Engineer: The target is the acyl-CoA thioester hydrolase YciA from Alphaproteobacteria: MTDAPVTGHEVVHPGQGCSPQGELCVRTIAMPADTNQNGDIFGGWLLSQMDLAGSVFAYKTTLARNVTVAIEAMTFRKPVFVGDLVSVYGTQVRVGRTSITVRVEAWVQRRNETDIILVTDGNFTYVAIDDSGKPQPISVQSTTSV

The starting design is a 75-residue minibinder: SSREENMREFMEEARKILEELKKEFPDKAEKLERRYRGMVRSYERFFKGIRKLSRSVVEAALANFRRYMARVARR

Predicted complex (target, then binder):
């Protein structure tokens, strides 16, 4: 199990030292659908941002339209609050014949703070589809130098 | 349709989770009920962005829903 300089199995402390892994795919301000918001972001909103980010990553990697087929290994670490600057990153985990699995990390910067913290992460699997919506074989474009 | 079936399953299980939490935290029942409606709408919106609503996606959403609702109960 070979890890980056920060070993993935050895996160020392929540909120310490770790930095985002992967490509930035989505950055937005947390603005909940409930007009009477009093702090907490509803979980469905965050899942939507994470799914969008994973889909963006999958498109950039395969140059194909895609659909979400699975979400696994979700870890909920900390809440998201209204006004948080949410940044969602993607990393390639696995590539199958028609699918790509993306590790999606959601990080926030709280209002009036400079630090960023990891709030939720999970693995999202996308299937590449053709113009008729059928699965198609994928080619991973920019991950291999020739 | 399987989308309709998976949506129905989500709604049924989400209601069960709400009722479990209301039993565990009876002093929070009104607060939980209020937050439930906004929370469910957020997952409905998430599902609308999913072209094929699979069982895996529904299971992840339910786990997410449980965590957020449990935090509401414990505050």
């Amino acid at each position: 199990m070979t890890d980056a300089p920060v070993t993935g199995h050895e996160v020392v402390h929540p909120g310490q030292g770790c930095s985002p892994q992967g490509e930035l795919c989505v950055r937005t301000i947390a603005m909940p659908a409930d007009t009477n918001q009093n702090g907490d972001i509803f979980g469905g909103w965050l899942l939507s941002q994470m799914d969008l980010a994973g889909s963006v990553f999958a498109y950039k990697t395969t140059l194909a339209r895609n659909v979400t087929v699975a979400i696994e290994a979700m870890t909920f670490r900390k809440p998201v609050f209204v006004g948080d600057l949410v940044s969602v990153y993607g990393t390639q985990v696995r590539v199958g014949r028609t699918s790509i699995t993306v590790r999606v990390e959601a990080w926030v910067q709280r209002r009036n703070e400079t630090d960023i913290i990891l709030v939720t992460d999970g693995n999202f699997t996308y299937v590449a589809i053709d113009d008729s919506g059928k699965p198609q074989p994928i080619s991973v474009q920019s991950t291999t130098s020739v | 349709s399987s989308r309709e079936e998976n949506m129905r399953e989500f709604m049924e299980e989400a209601r069960k989770i709400l009722e479990e939490l209301k039993k565990e935290f009876p002093d929070k029942a009104e607060k939980l009920e209020r937050r439930y409606r906004g929370m469910v709408r957020s997952y409905e919106r998430f599902f609308k962005g999913i072209r094929k609503l699979s069982r895996s996606v529904v299971e992840a959403a339910l786990a997410n829903f449980r965590r957020y609702m449990a935090r509401v109960a414990r505050r």

Where does it sit?

Analyst: Its second and third helices and their connecting loop cover a target helix around Gly44 and Leu47, a strand from Val67 to Glu72, and loops bearing Phe42 and Phe76. These structures are computer models, and every binding effect is predicted from them rather than measured.

Engineer: Is Y43N/N64K an upgrade over the starting design for binding?

Analyst: No, it's a large predicted downgrade. Binder Tyr43 and Asn64, on the second and third helices, both start against target Gly43 and Leu47, but the mutant cannot be placed reliably. Either losing the ring or adding a charge beside that leucine could be responsible.

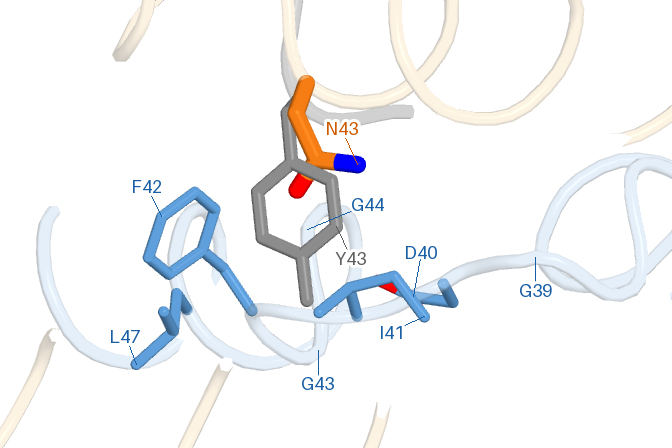
Y43N near target Gly43, Gly44 and Leu47, with the old side chain gray, the new one orange and target residues blue. Throughout, dashed lines are the polar contacts of just the one model drawn; the description keeps to bonds found in a majority of the models.

Engineer: Does V57I hurt or help binding?

Analyst: It's predicted to help, and this mutant becomes the current lead. On the binder's third helix, Val57 touches only target Ile71, whereas isoleucine lies along the strand from Thr68 to Ile71. The extra carbon probably fills spare room.

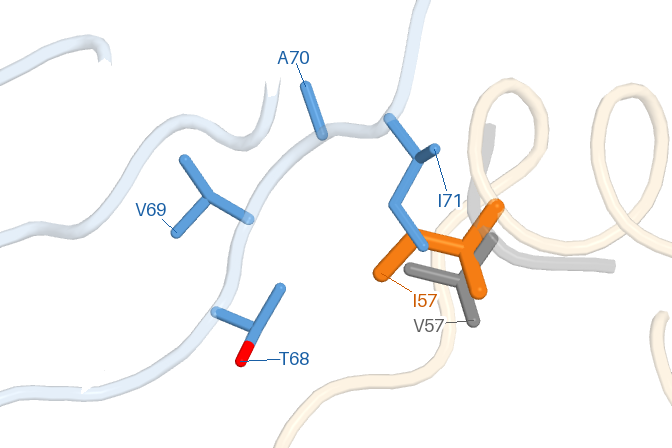
V57I beside target Thr68 through Ile71.

Engineer: Any binding benefit from G38L?

Analyst: No predicted benefit or harm, so glycine stays. Binder Gly38, on the second helix, only grazes target Phe42. Leucine makes fuller contact with the ring, but that apparently adds little.

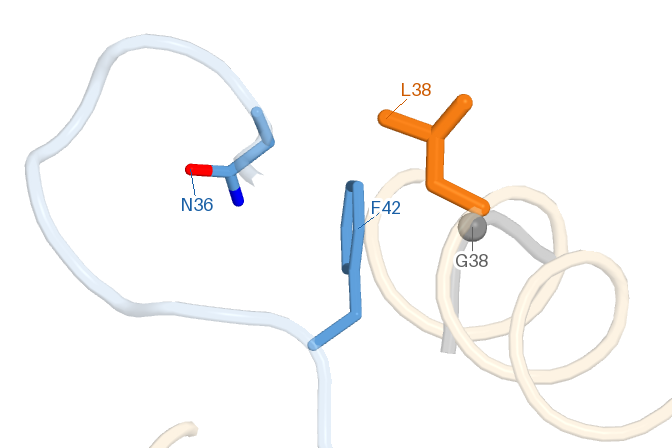
G38L with target Asn36 and Phe42.

Engineer: Is I57Y an upgrade over the current lead?

Analyst: No, it's a steep computed downgrade. Binder Ile57 fits along the target strand, while the tyrosine mutant has no dependable placement. The aromatic ring is probably too bulky for that space.

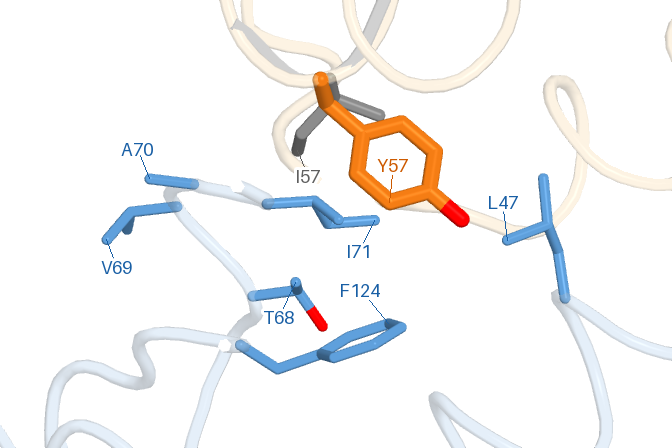
I57Y overlaid on the earlier design's pose, near target Leu47, Val69 and Ile71.

Engineer: Say whether R35S/S54T hurts or helps.

Analyst: It helps in the model, and both substitutions carry forward. In the binder's loop, Thr54 keeps serine's hydrogen bond to the target Val69 backbone and also nestles against that residue, plausibly through its added methyl. Binder position 35 only skims the target before and after. Threonine offers the clearer explanation, but neither substitution is tested alone.

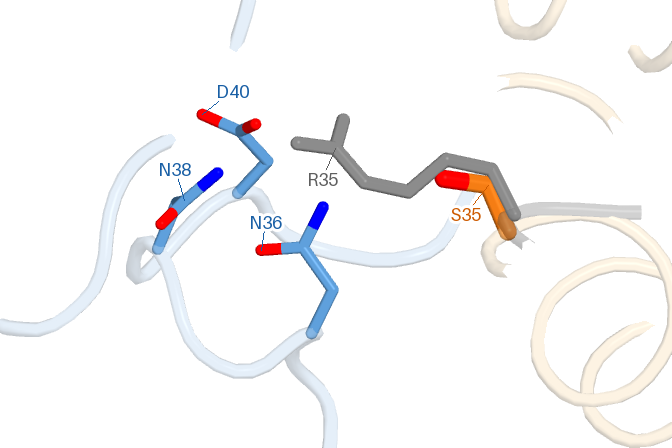
R35S near target Asn36, Asn38 and Asp40.

Engineer: Does binding gain anything from F46V/R75V?

Analyst: Nothing, it's a serious predicted liability. Binder Phe46, on the second helix, spans target Gly44, Leu47, Ser48, Asp51 and Ile71, while the binder's terminal Arg75 forms a salt bridge with target Asp40. Valines offer neither the reach nor the charge, and no reliable bound arrangement emerges. Either loss could matter.

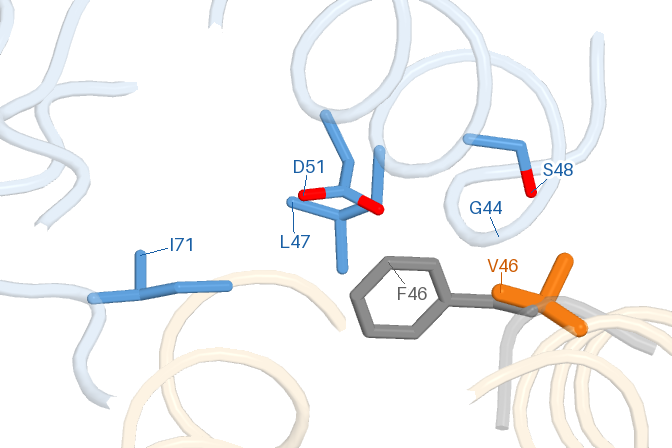
F46V overlaid on the earlier design's pose, near target Leu47, Ser48 and Ile71.

Engineer: Is G38Y/S56L a step up?

Analyst: No, the prediction is a long step down. Binder Tyr38 gains contact with target Phe42. But binder Ser56, on the third helix, touches target Ala70 and hydrogen-bonds to the Ile71 backbone, and leucine loses both interactions. Its lack of a hydroxyl is a plausible cause, though the tyrosine may contribute.

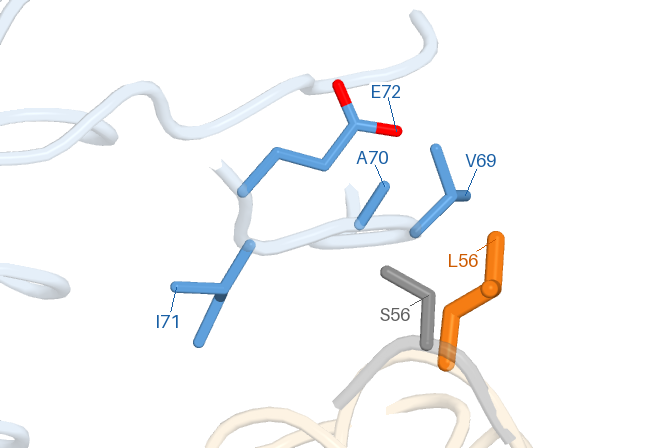
S56L beside target Val69 through Glu72.

Engineer: Does Y43W/R75K help or hurt?

Analyst: It's expected to hurt. Binder Trp43 keeps tyrosine's contacts and reaches target Phe76, and binder Tyr68 gains hydrogen bonds. Binder Lys75, however, touches target Asn38 without arginine's salt bridge to Asp40. That loss, or the larger ring's fit, may outweigh the additions.

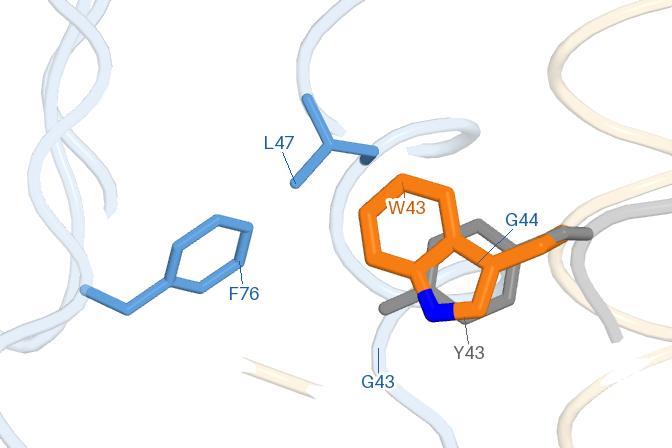
Y43W with target Gly43, Gly44, Leu47 and Phe76.

Engineer: Any benefit from Y43Q/R45T?

Analyst: None, it's a predicted liability. Binder Gln43 hardly reaches target Gly43, Gly44 and Leu47, which tyrosine covers, and nearby Thr45 on the binder loses arginine's glancing contact with target Asp34. A new hydrogen bond from binder Asn64 to the target Gly43 backbone apparently doesn't compensate.

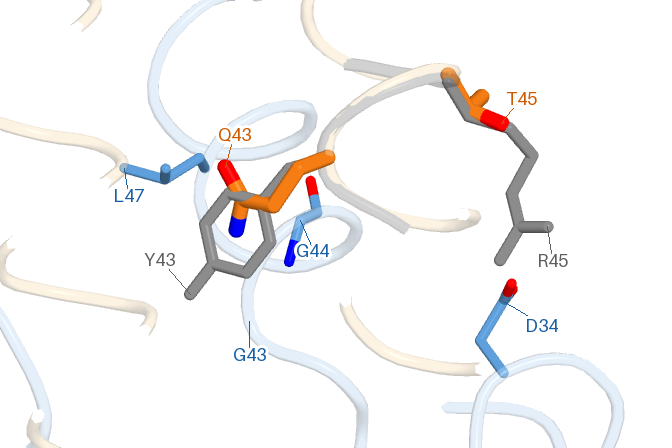
Y43Q/R45T near target Asp34, Gly43, Gly44 and Leu47.

Engineer: Is Y43Q alone an upgrade over the current lead?

Analyst: No, it's a large modelled downgrade. Glutamine again only brushes that patch, and binder Ser42 loses its snug fit against target Gly44. Glycines leave the target backbone exposed, which probably suits a flat ring better than a flexible amide. The contacts don't clearly explain why adding R45T softens the loss.

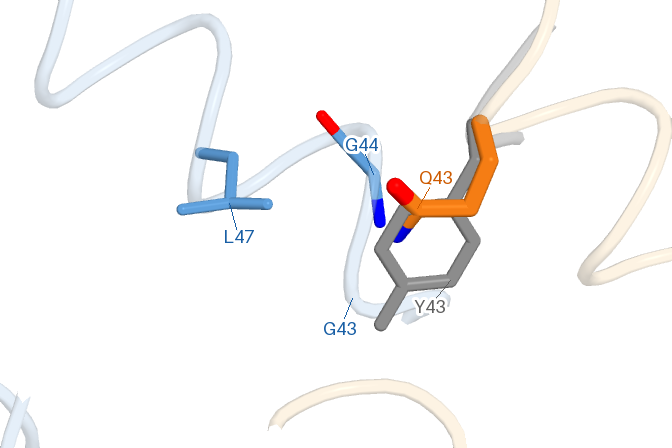
Y43Q facing target Gly43, Gly44 and Leu47.

Engineer: Say whether F46H hurts or helps binding.

Analyst: It hurts badly in the prediction. Binder His46 touches target Gly44, Trp45 and Ser48 but gives up phenylalanine's contacts with Leu47, Asp51 and Ile71. Binder Tyr43 also comes off target Leu47. A smaller, more polar ring seems poorly suited to those leucine and isoleucine side chains.

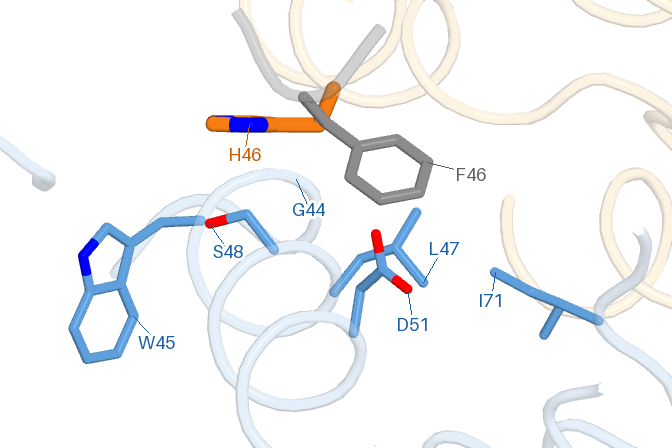
F46H among target Gly44, Trp45, Leu47, Ser48 and Ile71.

Engineer: Is there a binding benefit from I57T/A60V?

Analyst: None, it's a major computed liability. On the binder's third helix, Val60 extends alanine's contact with target Ile71 to Met74 and Phe76, but binder Thr57 all but leaves the strand. Threonine may be too short and polar, or valine may crowd the fit.

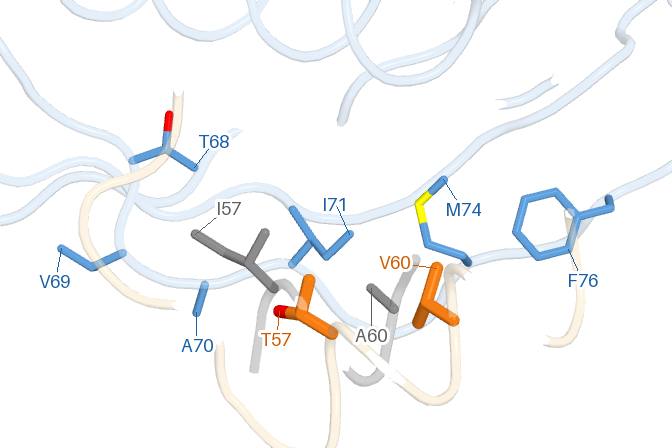
I57T/A60V near target Thr68 through Ile71, Met74 and Phe76.

Engineer: Is M39E an upgrade?

Analyst: Yes, a predicted upgrade, and it joins the current lead. Binder Glu39, on the second helix, keeps methionine's contact with target Phe42 and adds a hydrogen bond to the Gly43 backbone. Its carbon stem likely rests on the ring while its carboxylate accepts a bond from the backbone NH.

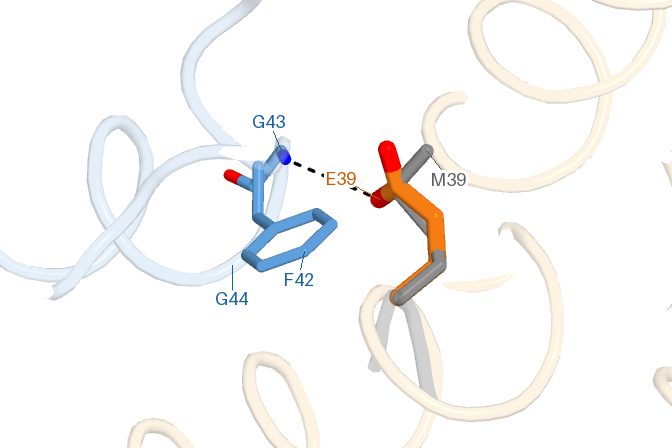
M39E beside target Phe42, Gly43 and Gly44.

Engineer: Does I50N/I57K hurt or help?

Analyst: It's predicted to hurt severely. In the binder's loop, Ile50 makes little contact, while asparagine touches target Val67 and hydrogen-bonds to Thr68. Yet binder Lys57 keeps only target Thr68 from isoleucine's stretch of strand. Putting a charge in that hydrophobic spot is the likelier problem, though the pair doesn't isolate it.

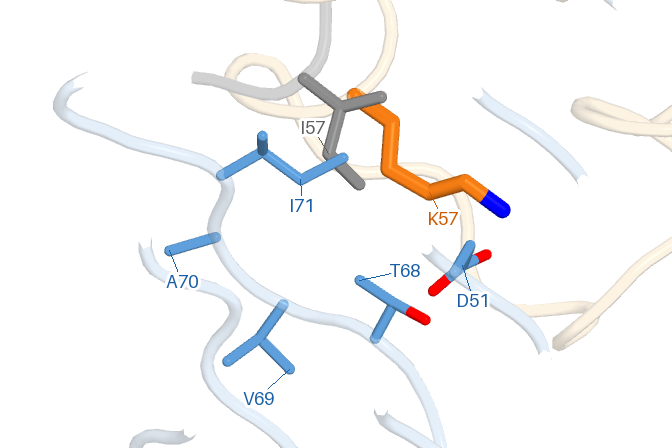
I57K near target Asp51 and Thr68 through Ile71.

Engineer: Any binding benefit from R8A/K31V?

Analyst: No benefit and no harm are predicted, so neither is kept. These positions, on the binder's first and second helices, have no lasting target contact before or after. A salt bridge between binder Arg45 and target Asp34 disappears at no apparent cost.

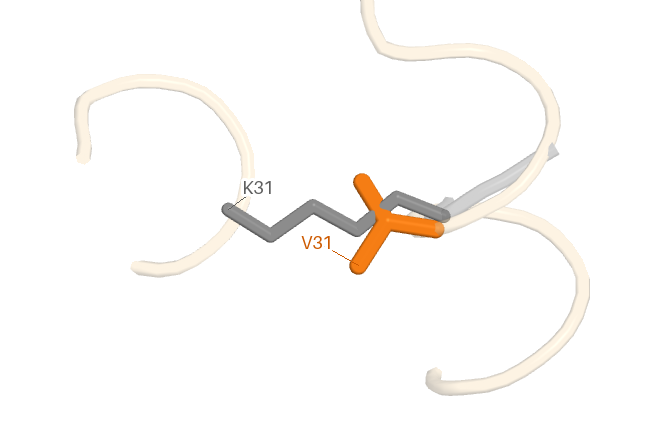
K31V, with no target residue close enough to draw.

Engineer: Is K31V/R67G an upgrade over the current lead?

Analyst: No, it's a sideways move in the model and isn't kept. Binder Val31 just grazes target Asn38. On the binder's third helix, Arg67 leans on target Phe76 and hydrogen-bonds to its backbone, while glycine scarcely reaches it. Those arginine contacts appear dispensable.

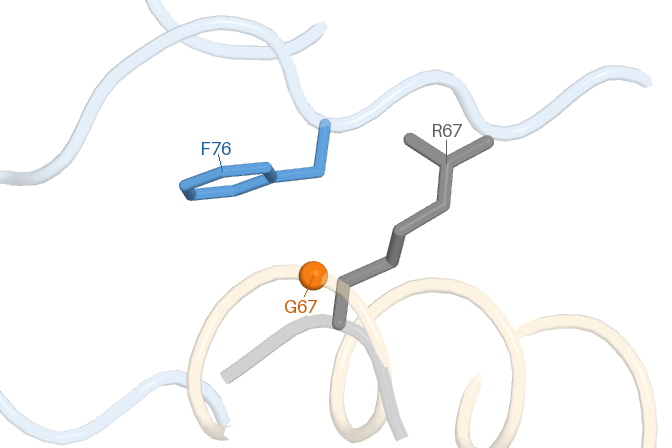
R67G beside target Phe76.

Engineer: Say whether E39I/A61L helps or hurts.

Analyst: It hurts predicted binding greatly. Binder Ile39 trades glutamate's contacts with target Phe42 and Gly43 for a backbone hydrogen bond with Asp40. Binder position 61, on the third helix, goes from skimming target Leu47 to pressing on Phe76. The whole binder shifts, gaining some contacts and losing others, so the blame can't be assigned to one substitution.

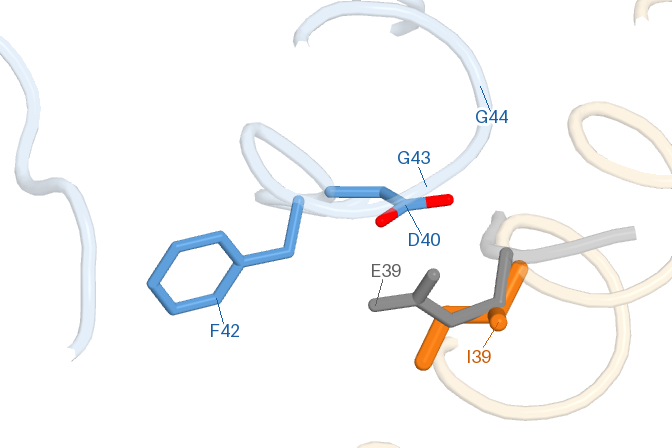
E39I near target Asp40, Phe42, Gly43 and Gly44.

Engineer: Which design comes out best overall?

Analyst: The one carrying R35S/M39E/S54T/V57I, which has a confidently modelled interface and far better predicted binding than the start: SSREENMREFMEEARKILEELKKEFPDKAEKLERSYRGEVRSYERFFKGIRKLTRSIVEAALANFRRYMARVARR

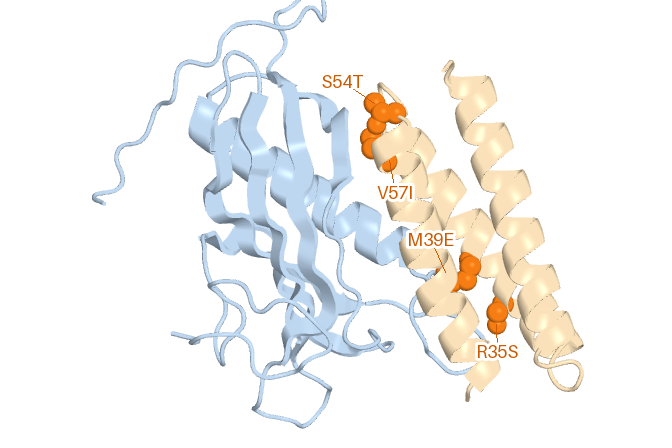
The final complex, with the target pale blue, the binder pale orange and side chains that differ from the start as orange spheres.

Engineer: What does this target want from a binder?

Analyst: The predictions favor aromatic rings, binder Tyr43 and Phe46, over the target helix around Gly44 and Leu47. Along the target strand, they favor a medium-sized aliphatic residue, binder Ile57, with small hydroxyl-bearing residues, binder Thr54 and Ser56, bonding to the backbone, though evidence for those two comes from paired substitutions. At binder position 39 they favor glutamate, which combines contact with target Phe42 and a bond to the Gly43 backbone.

They argue against small polar replacements for binder Tyr43, histidine at 46 and tyrosine at 57, and probably against polar or charged residues at 57 too. Extra contact at the edge, as with binder Leu38, brings no predicted gain by itself.